Q: The target is a bacterial nucleotidyltransferase domain-containing protein, with this sequence: MIPATGKTQVERVVRAFAEELVKRLGGQIYEVIWYGSTARGDAEEESDIDVAVICQSDDAKAEDFIWTIASEFGLEHDTFLDVRVISGERFYGEWGQLSYLAEDIQKEGIPIWKRSERATATN

The binder is a nanobody, numbered sequentially rather than by an antibody scheme, and starts as: EVQLQASGGGFVQPGGSLRLSCAASGYTESLHIVGWFRQAPGKEREFVSAITLSSSGKTYYADSVKGRFTISRDNSKNTVYLQMNSLRAEDTATYYCAPIPGRQSLRQLIRSPYWGQGTQVTVSS

Modelled complex:
Amino acid sequence: MIPATGKTQVERVVRAFAEELVKRLGGQIYEVIWYGSTARGDAEEESDIDVAVICQSDDAKAEDFIWTIASEFGLEHDTFLDVRVISGERFYGEWGQLSYLAEDIQKEGIPIWKRSERATATN
Amino acid sequence: EVQLQASGGGFVQPGGSLRLSCAASGYTESLHIVGWFRQAPGKEREFVSAITLSSSGKTYYADSVKGRFTISRDNSKNTVYLQMNSLRAEDTATYYCAPIPGRQSLRQLIRSPYWGQGTQVTVSS
């Protein structure tokens, strides 16, 4: 299997995925966060790689587009990405403070890319 | 709301060829990647091949079929084909086509219990 246990290789795949999302969607992408068992280092052989994509919209079109990119990367890298598409309004708002899923992402996730940090790199 | 129907299976001797068809109908505007999968009796379902429909037409193959199978599409007919050459006894299975990703990982899709009718391919002397 692509090692769900090979953190360096998994991180490279997630980082490449984030870069492609930003290339295709630009400012619509707010954050990409790697989380779950692969990020914690306790993944089993059959674990998916969990990735949260925080973006402008989480409507059906946005989800379909982002999932298509994720599926292509999974096929290319012989790996299984499990993507959660969450609008910034929901993730940074009250839902994000009360959801078990959002709590797992915010407290245990490894930030891979964040829009503000990239923008401030030139300051 | 998109529906995919696999067809074209049959009986063939080892070394023979078959071409499977996957016809799309319904809400095809959401169809971006089509995959072929197969399941032999007593075995887990496995990925065979995939093709992207709305981009560069990239193709993907499981290692067990590379060089023997070719996936292709005909957008004017909303149909994806799987040309299977140099068939072996171990290719015997029910073959299915399905959208990828369907808002779930490929692993979750493979393990799903909700598969329709497939098309039987039997390779036997």

How does it sit?

A: All structures and binding effects here are computed and would need experimental confirmation. The binder's Phe47, Ala50, Thr52 and Tyr60 cover a target helix around Glu72, Leu75 and Glu76, while its His32 meets Thr68. Its CDR3 loop reaches the target's Phe80 and the acidic Glu46, Asp48 and Asp82, with binder Arg103 forming salt bridges to Glu63 and Asp64.

Q: In the binder's CDR3, Leu106 rests against target Phe80. Would Leu106→Ala strengthen the grip?

A: No, the predicted grip is far weaker, with no reliable bound arrangement. Alanine is probably too short to cover the aromatic ring. Leucine stays.

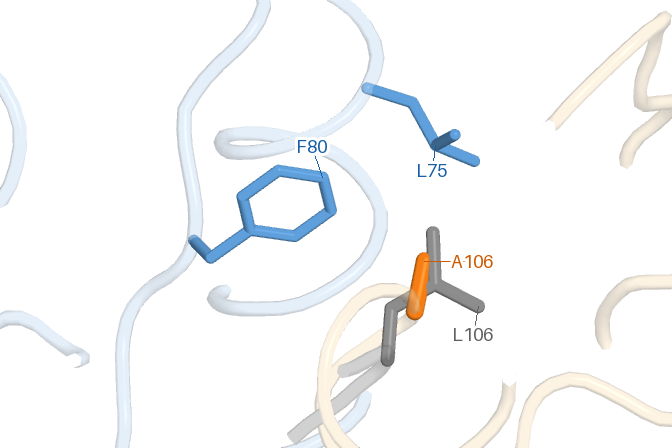
Leu106→Ala near target Leu75 and Phe80, with the old side chain gray, the new one orange and target residues blue. Dashes in these pictures mark polar contacts in a single prediction; some don't hold up in repeat predictions, and the text doesn't count them.

Q: Pro101, also in CDR3, only grazes target Ser71. With Pro101→Asp, would the binder hold on more firmly?

A: Yes, far more firmly in the prediction, making this the best design so far. Aspartate merely brushes target Trp67, Thr68 and Ser71. However, binder His32 gains a hydrogen bond to Asp64 and the Gly102 backbone gains one to Ser71, while Arg103 loses its salt bridges and its bond to Ala60. Removing proline's rigid ring probably lets the loop settle differently.

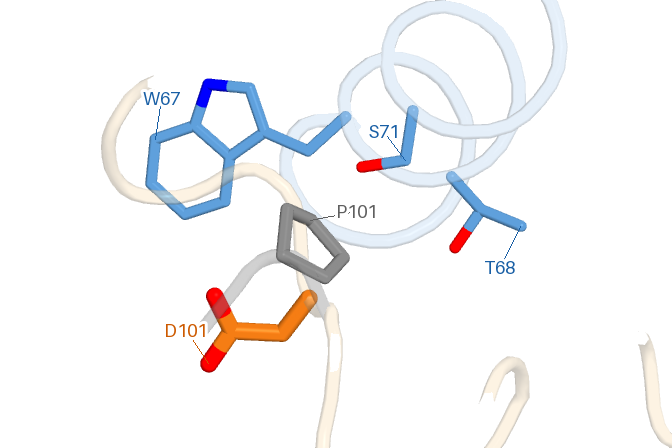
Pro101→Asp beside target Trp67, Thr68 and Ser71.

Q: CDR3's Ser105 hydrogen-bonds to target Asp48 and lies against Asp82. Is the Ser105→Lys mutant a stronger binder than the best design so far?

A: No, it is predicted to be much weaker. Lysine pairs with Asp48 and touches Phe80, but binder Leu106 comes off Phe80, and His32 and Arg107 lose hydrogen bonds. The long side chain seems to displace its neighbors, outweighing the charge pairing. Serine stays.

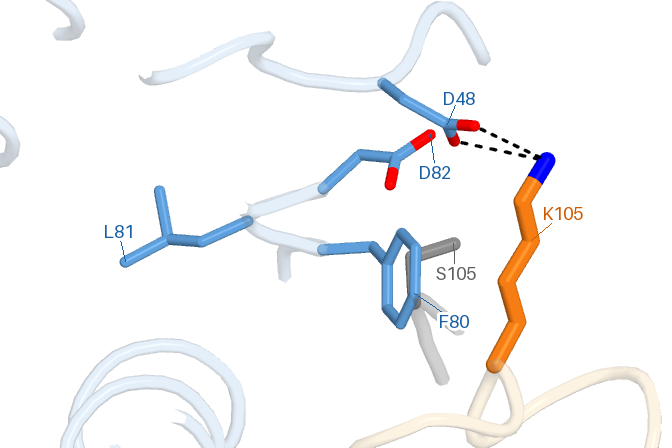
Ser105→Lys with target Asp48, Phe80 and Asp82.

Q: Ser30 in CDR1 skims target Asp64, Lys58 in CDR2 pairs with Glu76, and Leu106 meets Phe80. Do Ser30→Tyr, Lys58→Phe and Leu106→Ile together disrupt association?

A: Yes, modelled association suffers badly, so none is kept. Tyrosine lies against Asp64 and isoleucine against Leu75 and Phe80, but phenylalanine finds no lasting partner. The lost salt bridge may matter, though the three effects cannot be separated.

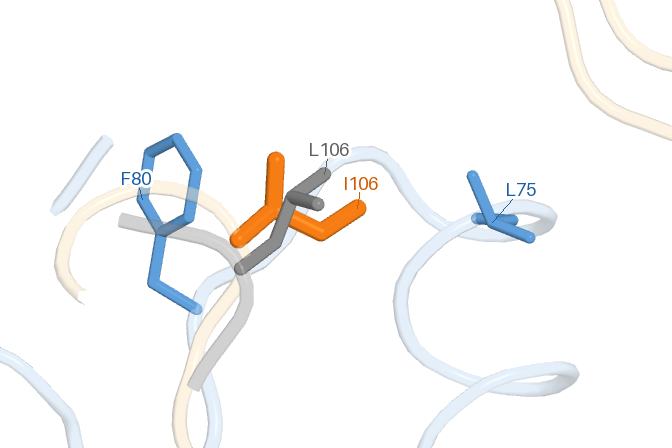
Leu106→Ile beside target Leu75 and Phe80.

Q: CDR2's Ala50 touches target Leu75. In CDR3, the Gly102 backbone bonds to Ser71 and Arg111 pairs with Glu46. Would Ala50→Pro, Gly102→Pro and Arg111→Pro make binding worse or better?

A: Far worse, by prediction, with no dependable placement on the target. Proline restricts the backbone and lacks an amide hydrogen, so any of the three could distort the binder. All are dropped.

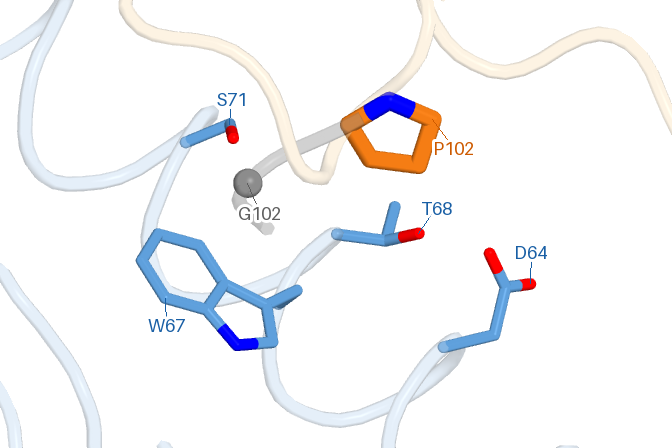
Gly102→Pro near target Trp67, Thr68 and Ser71.

Q: CDR1's Ile33 lies against target Ser71, Glu72 and Leu75, Ser105 meets Asp48 and Asp82, and Leu106 covers Phe80. Would Ile33→Met, Ser105→Gly and Leu106→Ser tighten the grip?

A: No, the computed grip is much looser and the docking uncertain, so these are discarded. Shrinking Leu106 is a plausible cause, given the alanine mutant, but the other substitutions may contribute.

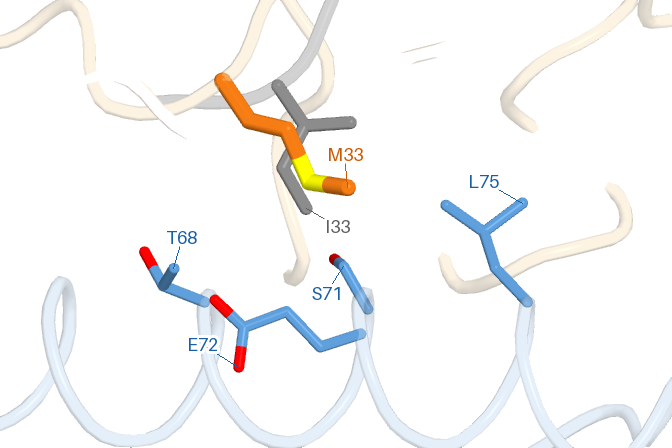
Ile33→Met with target Ser71, Glu72 and Leu75.

Q: CDR3's Arg107 pairs with target Asp48, bonds to the Glu46 backbone, and lies against Glu46 and Phe80. Would the binder hold more firmly with Arg107→Gly?

A: No, its expected hold is far less firm. Glycine hardly reaches Phe80, binder Gln108 loses its hydrogen bond to Asp82, and His32 loses its bond to Asp64. Removing the side chain probably leaves a gap and slackens the loop. The substitution is dropped.

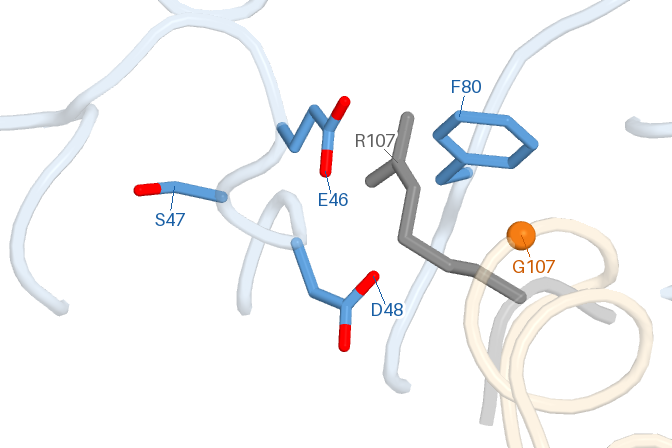
Arg107→Gly near target Glu46, Asp48 and Phe80.

Q: Arg103 now rests on target Trp67, Ser105 bonds to Asp48, and Arg111 pairs with Glu46. Is a mutant with Arg103→Lys, Ser105→Arg and Arg111→Asn stronger?

A: No, it is predicted to be far weaker and is set aside. Lysine keeps the Trp67 contact, asparagine has no consistent partner, and the new arginine reaches Glu46, Asp48 and Phe80. Binder Leu106 again leaves Phe80, suggesting that a long residue at 105 crowds it out, though that substitution is not isolated here.

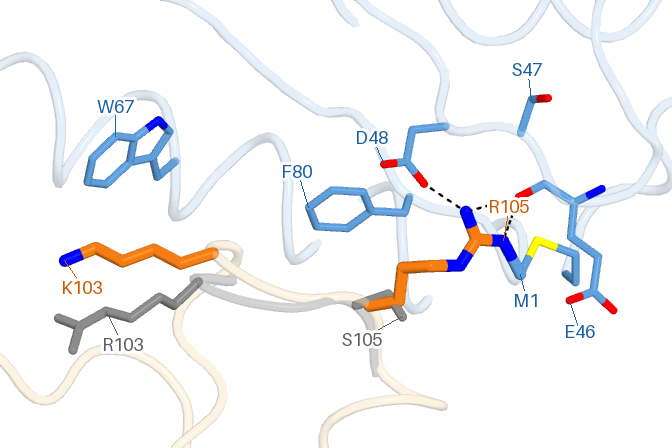
Ser105→Arg and Arg103→Lys, with the old binder laid onto the new pose, near target Glu46, Asp48, Trp67 and Phe80.

Q: In CDR3, Ile100 brushes target Ser71 and Leu75, Gly102 bonds to Ser71, and Arg103 meets Trp67. Do Ile100→Val, Gly102→Asn and Arg103→Tyr disrupt association?

A: Yes, severely in the prediction, and none is retained. Without a trustworthy bound structure, there are no contacts to show which is responsible.

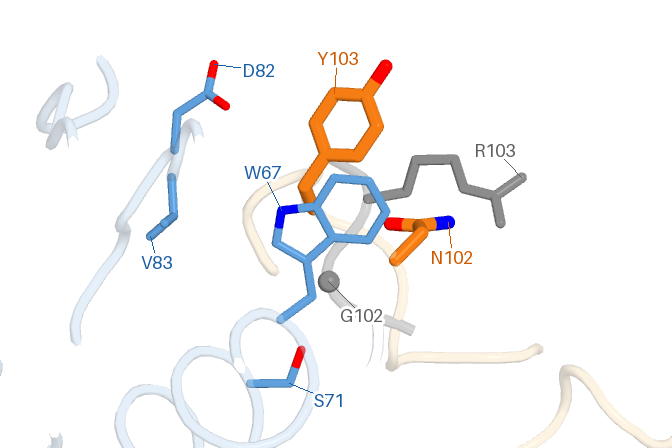
Arg103→Tyr and Gly102→Asn with target Trp67, Ser71, Asp82 and Val83.

Q: Arg107 still engages target Glu46, Asp48 and Phe80. Would Arg107→Leu make binding worse or better?

A: Predicted binding is better, and this becomes the best design so far. Leucine gives up the salt bridge and hydrogen bond but nestles against target Ser47, Asp48 and Phe80. Set beside glycine, this suggests that filling the space by the ring matters more than charge.

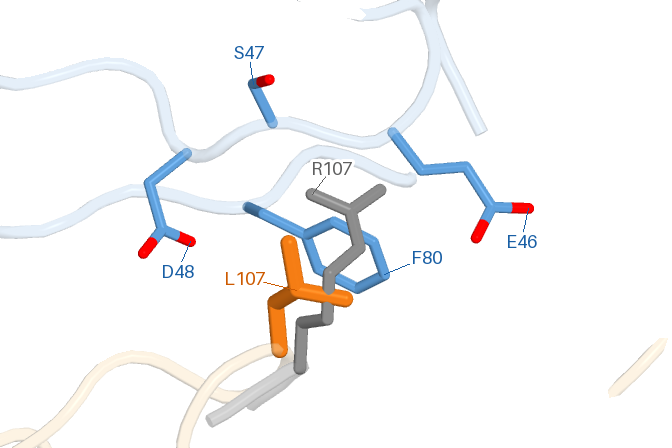
Arg107→Leu among target Glu46, Ser47, Asp48 and Phe80.

Q: Ser30 skims target Asp64, CDR2's Ser54 has no regular partner, and CDR3's Gln108 hydrogen-bonds to Asp48 and Asp82. Would Ser30→Arg, Ser54→Asp and Gln108→Lys strengthen the grip?

A: Yes, the modelled grip is stronger, and all three enter the best design so far. Arg30 forms a salt bridge with Asp64, Lys108 bridges both Asp48 and Asp82, and binder Leu107 adds contact with Glu46. Asp54 sits near the like-charged target Glu72. The new charge pairs may outweigh that repulsion, but no single substitution can be credited.

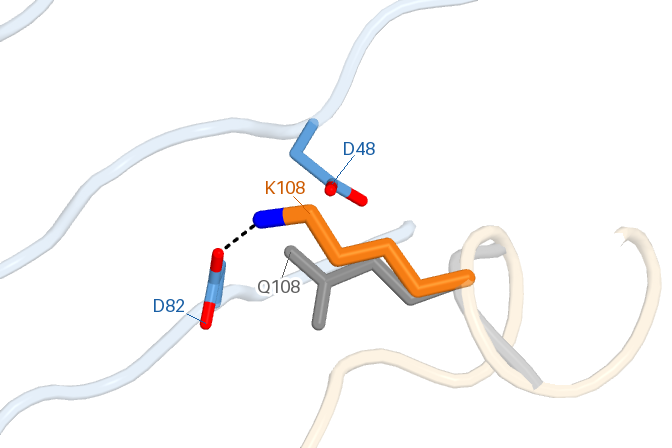
Gln108→Lys with target Asp48 and Asp82.

Q: Gly102 meets target Ser71 through a backbone hydrogen bond. Would Gly102→Leu alone give a firmer hold?

A: No, the predicted hold is much less firm, and no convincing complex emerges. The loop may need glycine's unusual backbone freedom, or lack room for a side chain against the helix. Glycine stays.

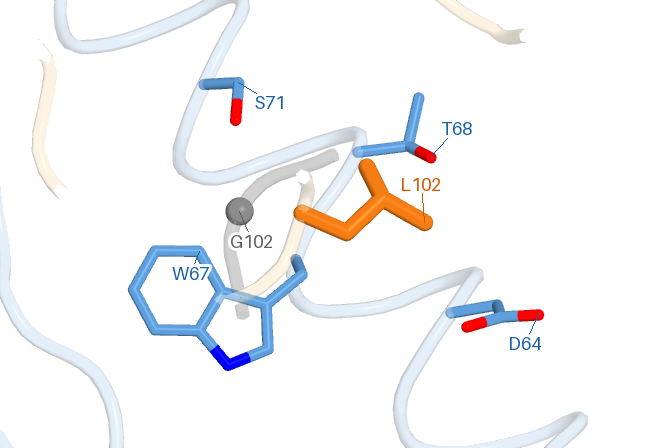
Gly102→Leu near target Trp67, Thr68 and Ser71.

Q: Arg30 pairs with target Asp64, Arg103 lies on Trp67, and Leu106 covers Phe80. Is the mutant with Arg30→Thr, Arg103→Gly and Leu106→Asn stronger?

A: No, computed binding is far weaker and its placement unreliable. It gives up a charge and two packing side chains at once, so the cause may be shared. None carries forward.

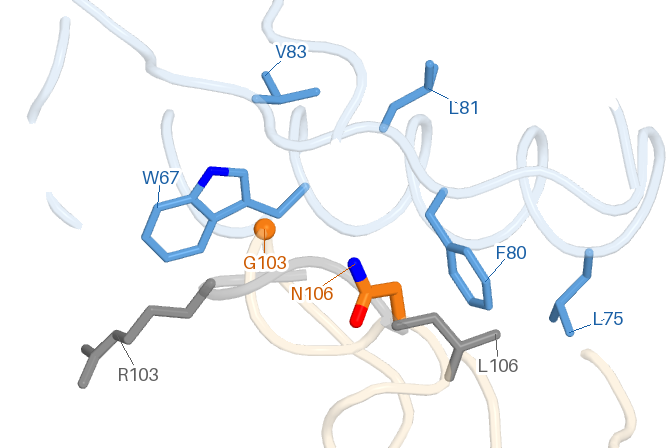
Leu106→Asn and Arg103→Gly near target Trp67, Leu75 and Phe80.

Q: Ile100 grazes target Ser71 and Leu75, Gly102 bonds to Ser71, and Leu107 touches Glu46, Ser47, Asp48 and Phe80. Do Ile100→Phe, Gly102→Ala and Leu107→Phe disrupt association?

A: Yes, predicted association drops sharply, and the set is rejected. Phe100 reaches Leu75 and Phe80, while Ala102 keeps the Ser71 bond and adds a backbone bond to target Val83. But Phe107 retains only Glu46, and binder Ser105 leaves Asp82. The added bulk may pull the loop from its seat.

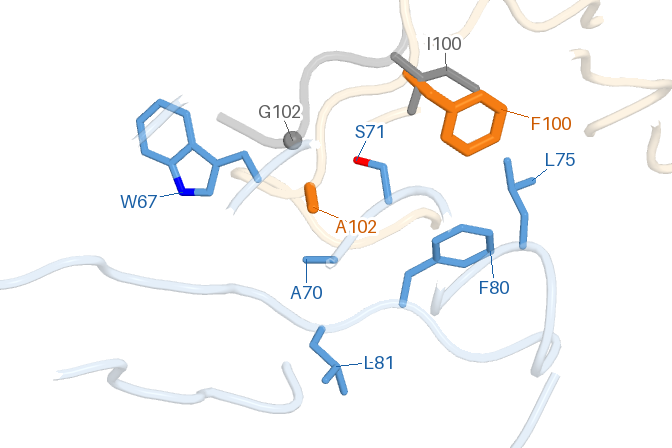
Gly102→Ala and Ile100→Phe with target Ala70, Ser71, Leu75 and Phe80.

Q: Asp101 brushes target Trp67, Thr68 and Ser71, Gly102 bonds to Ser71, and Leu106 meets Phe80. Would Asp101→Trp, Gly102→Asp and Leu106→Ile make binding worse or better?

A: Much worse in the prediction, so none stays. Tryptophan only skims Ser71, Asp102 approaches the like-charged target Asp64, and isoleucine rests on Leu75 instead of Phe80. Repulsion and the lost ring contact could both contribute, despite binder Arg103 regaining its salt bridge to Glu63.

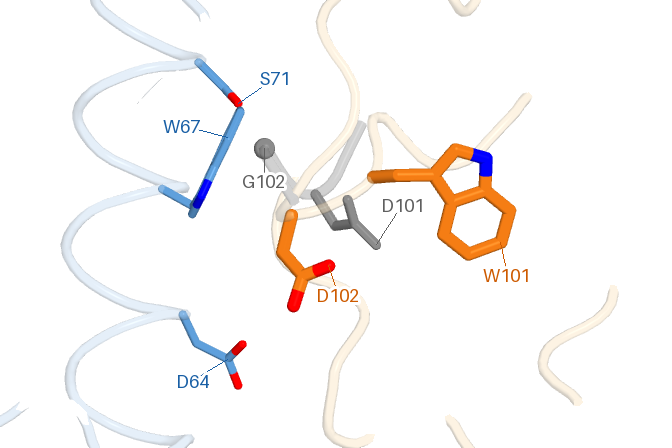
Gly102→Asp and Asp101→Trp near target Asp64, Trp67 and Ser71.

Q: Given Asp101's light contact with target Trp67, Thr68 and Ser71, would Asp101→Thr strengthen the grip?

A: No, expected binding stays roughly where it is, and aspartate remains. Threonine grazes the same three residues. This suggests that the earlier gain comes from removing proline rather than adding negative charge.

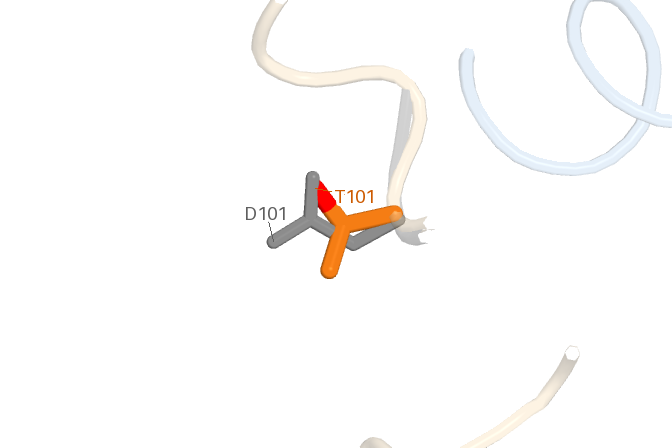
Asp101→Thr, with no target residue close enough to be drawn.

Q: Arg30 pairs with target Asp64, Gly102 bonds to Ser71, and Leu106 lies on Phe80. With Arg30→Asn, Gly102→Thr and Leu106→Trp, would the binder hold more firmly?

A: No, far less firmly as modelled, and these are left behind. Asparagine loses the salt bridge. Threonine keeps the Ser71 bond and tryptophan still meets Phe80, but binder Ser105 leaves Asp82, and Leu107 leaves Ser47 and Asp48. The larger residues may shift CDR3, though their separate effects are unknown.

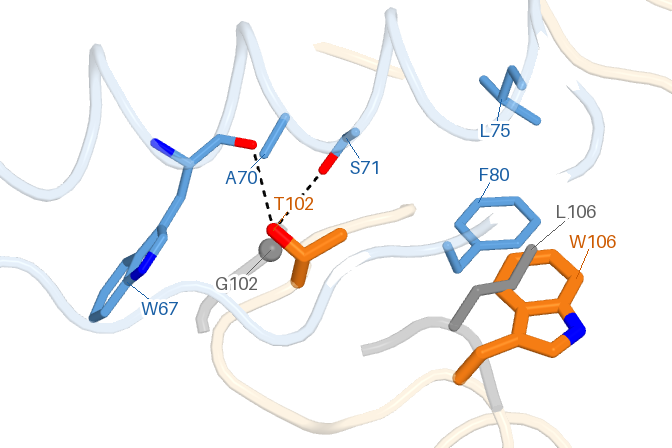
Gly102→Thr and Leu106→Trp with target Trp67, Ser71, Leu75 and Phe80.

Q: Gly102 bonds to target Ser71, Arg103 rests on Trp67, and Leu107 spans Glu46, Ser47, Asp48 and Phe80. Is the mutant with Gly102→Ala, Arg103→Glu and Leu107→Ile stronger?

A: No, it is predicted to be far weaker, without a well-defined complex, and is not kept. Losing glycine or bringing glutamate toward an acidic surface could be responsible, but no contacts settle the question.

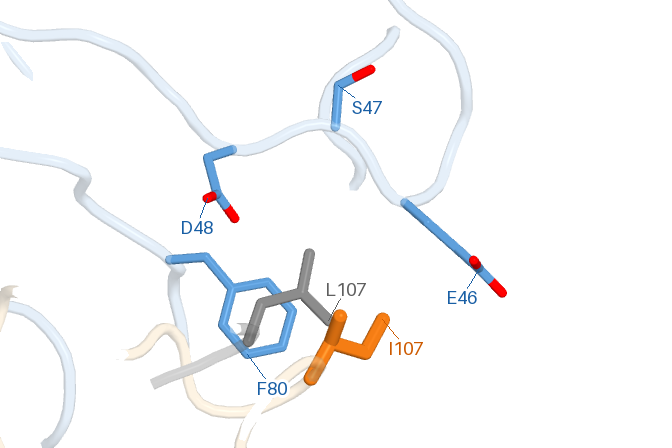
Leu107→Ile near target Glu46, Ser47, Asp48 and Phe80.

Q: Which design is best overall?

A: The one carrying Ser30→Arg, Ser54→Asp, Pro101→Asp, Arg107→Leu and Gln108→Lys. It is predicted to bind far better than the starting design, with a confidently modelled interface. Its sequence is: EVQLQASGGGFVQPGGSLRLSCAASGYTERLHIVGWFRQAPGKEREFVSAITLDSSGKTYYADSVKGRFTISRDNSKNTVYLQMNSLRAEDTATYYCAPIDGRQSLLKLIRSPYWGQGTQVTVSS

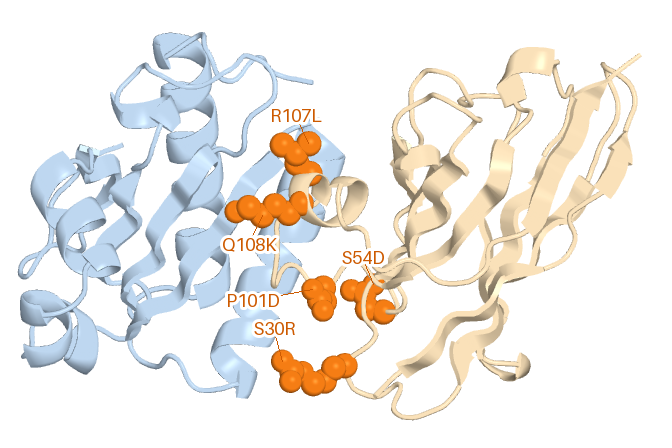
The whole final complex, with the target pale blue, the binder pale orange and side chains that differ from the start as orange spheres.

Q: What does this target want from a binder?

A: The predictions favor leucines at binder positions 106 and 107 against target Phe80, and a small serine at 105 bonding to Asp48. They favor glycine at 102, with its backbone bonded to Ser71, and aspartate or threonine rather than proline at 101.

Around that core, the favored design meets the target's acids with positive side chains: Arg30 at Asp64, Lys108 at Asp48 and Asp82, and Arg111 at Glu46, although none is tested alone. The binder's His32 bonds to Asp64, Arg103 lies on Trp67, and Phe47, Ala50 and Tyr60 cover Leu75.

The predictions argue against stripping the side chains at 106 or 107, placing long basic residues at 105, or replacing Gly102. An extra salt bridge appears to be a poor trade when it costs the packing on target Phe80.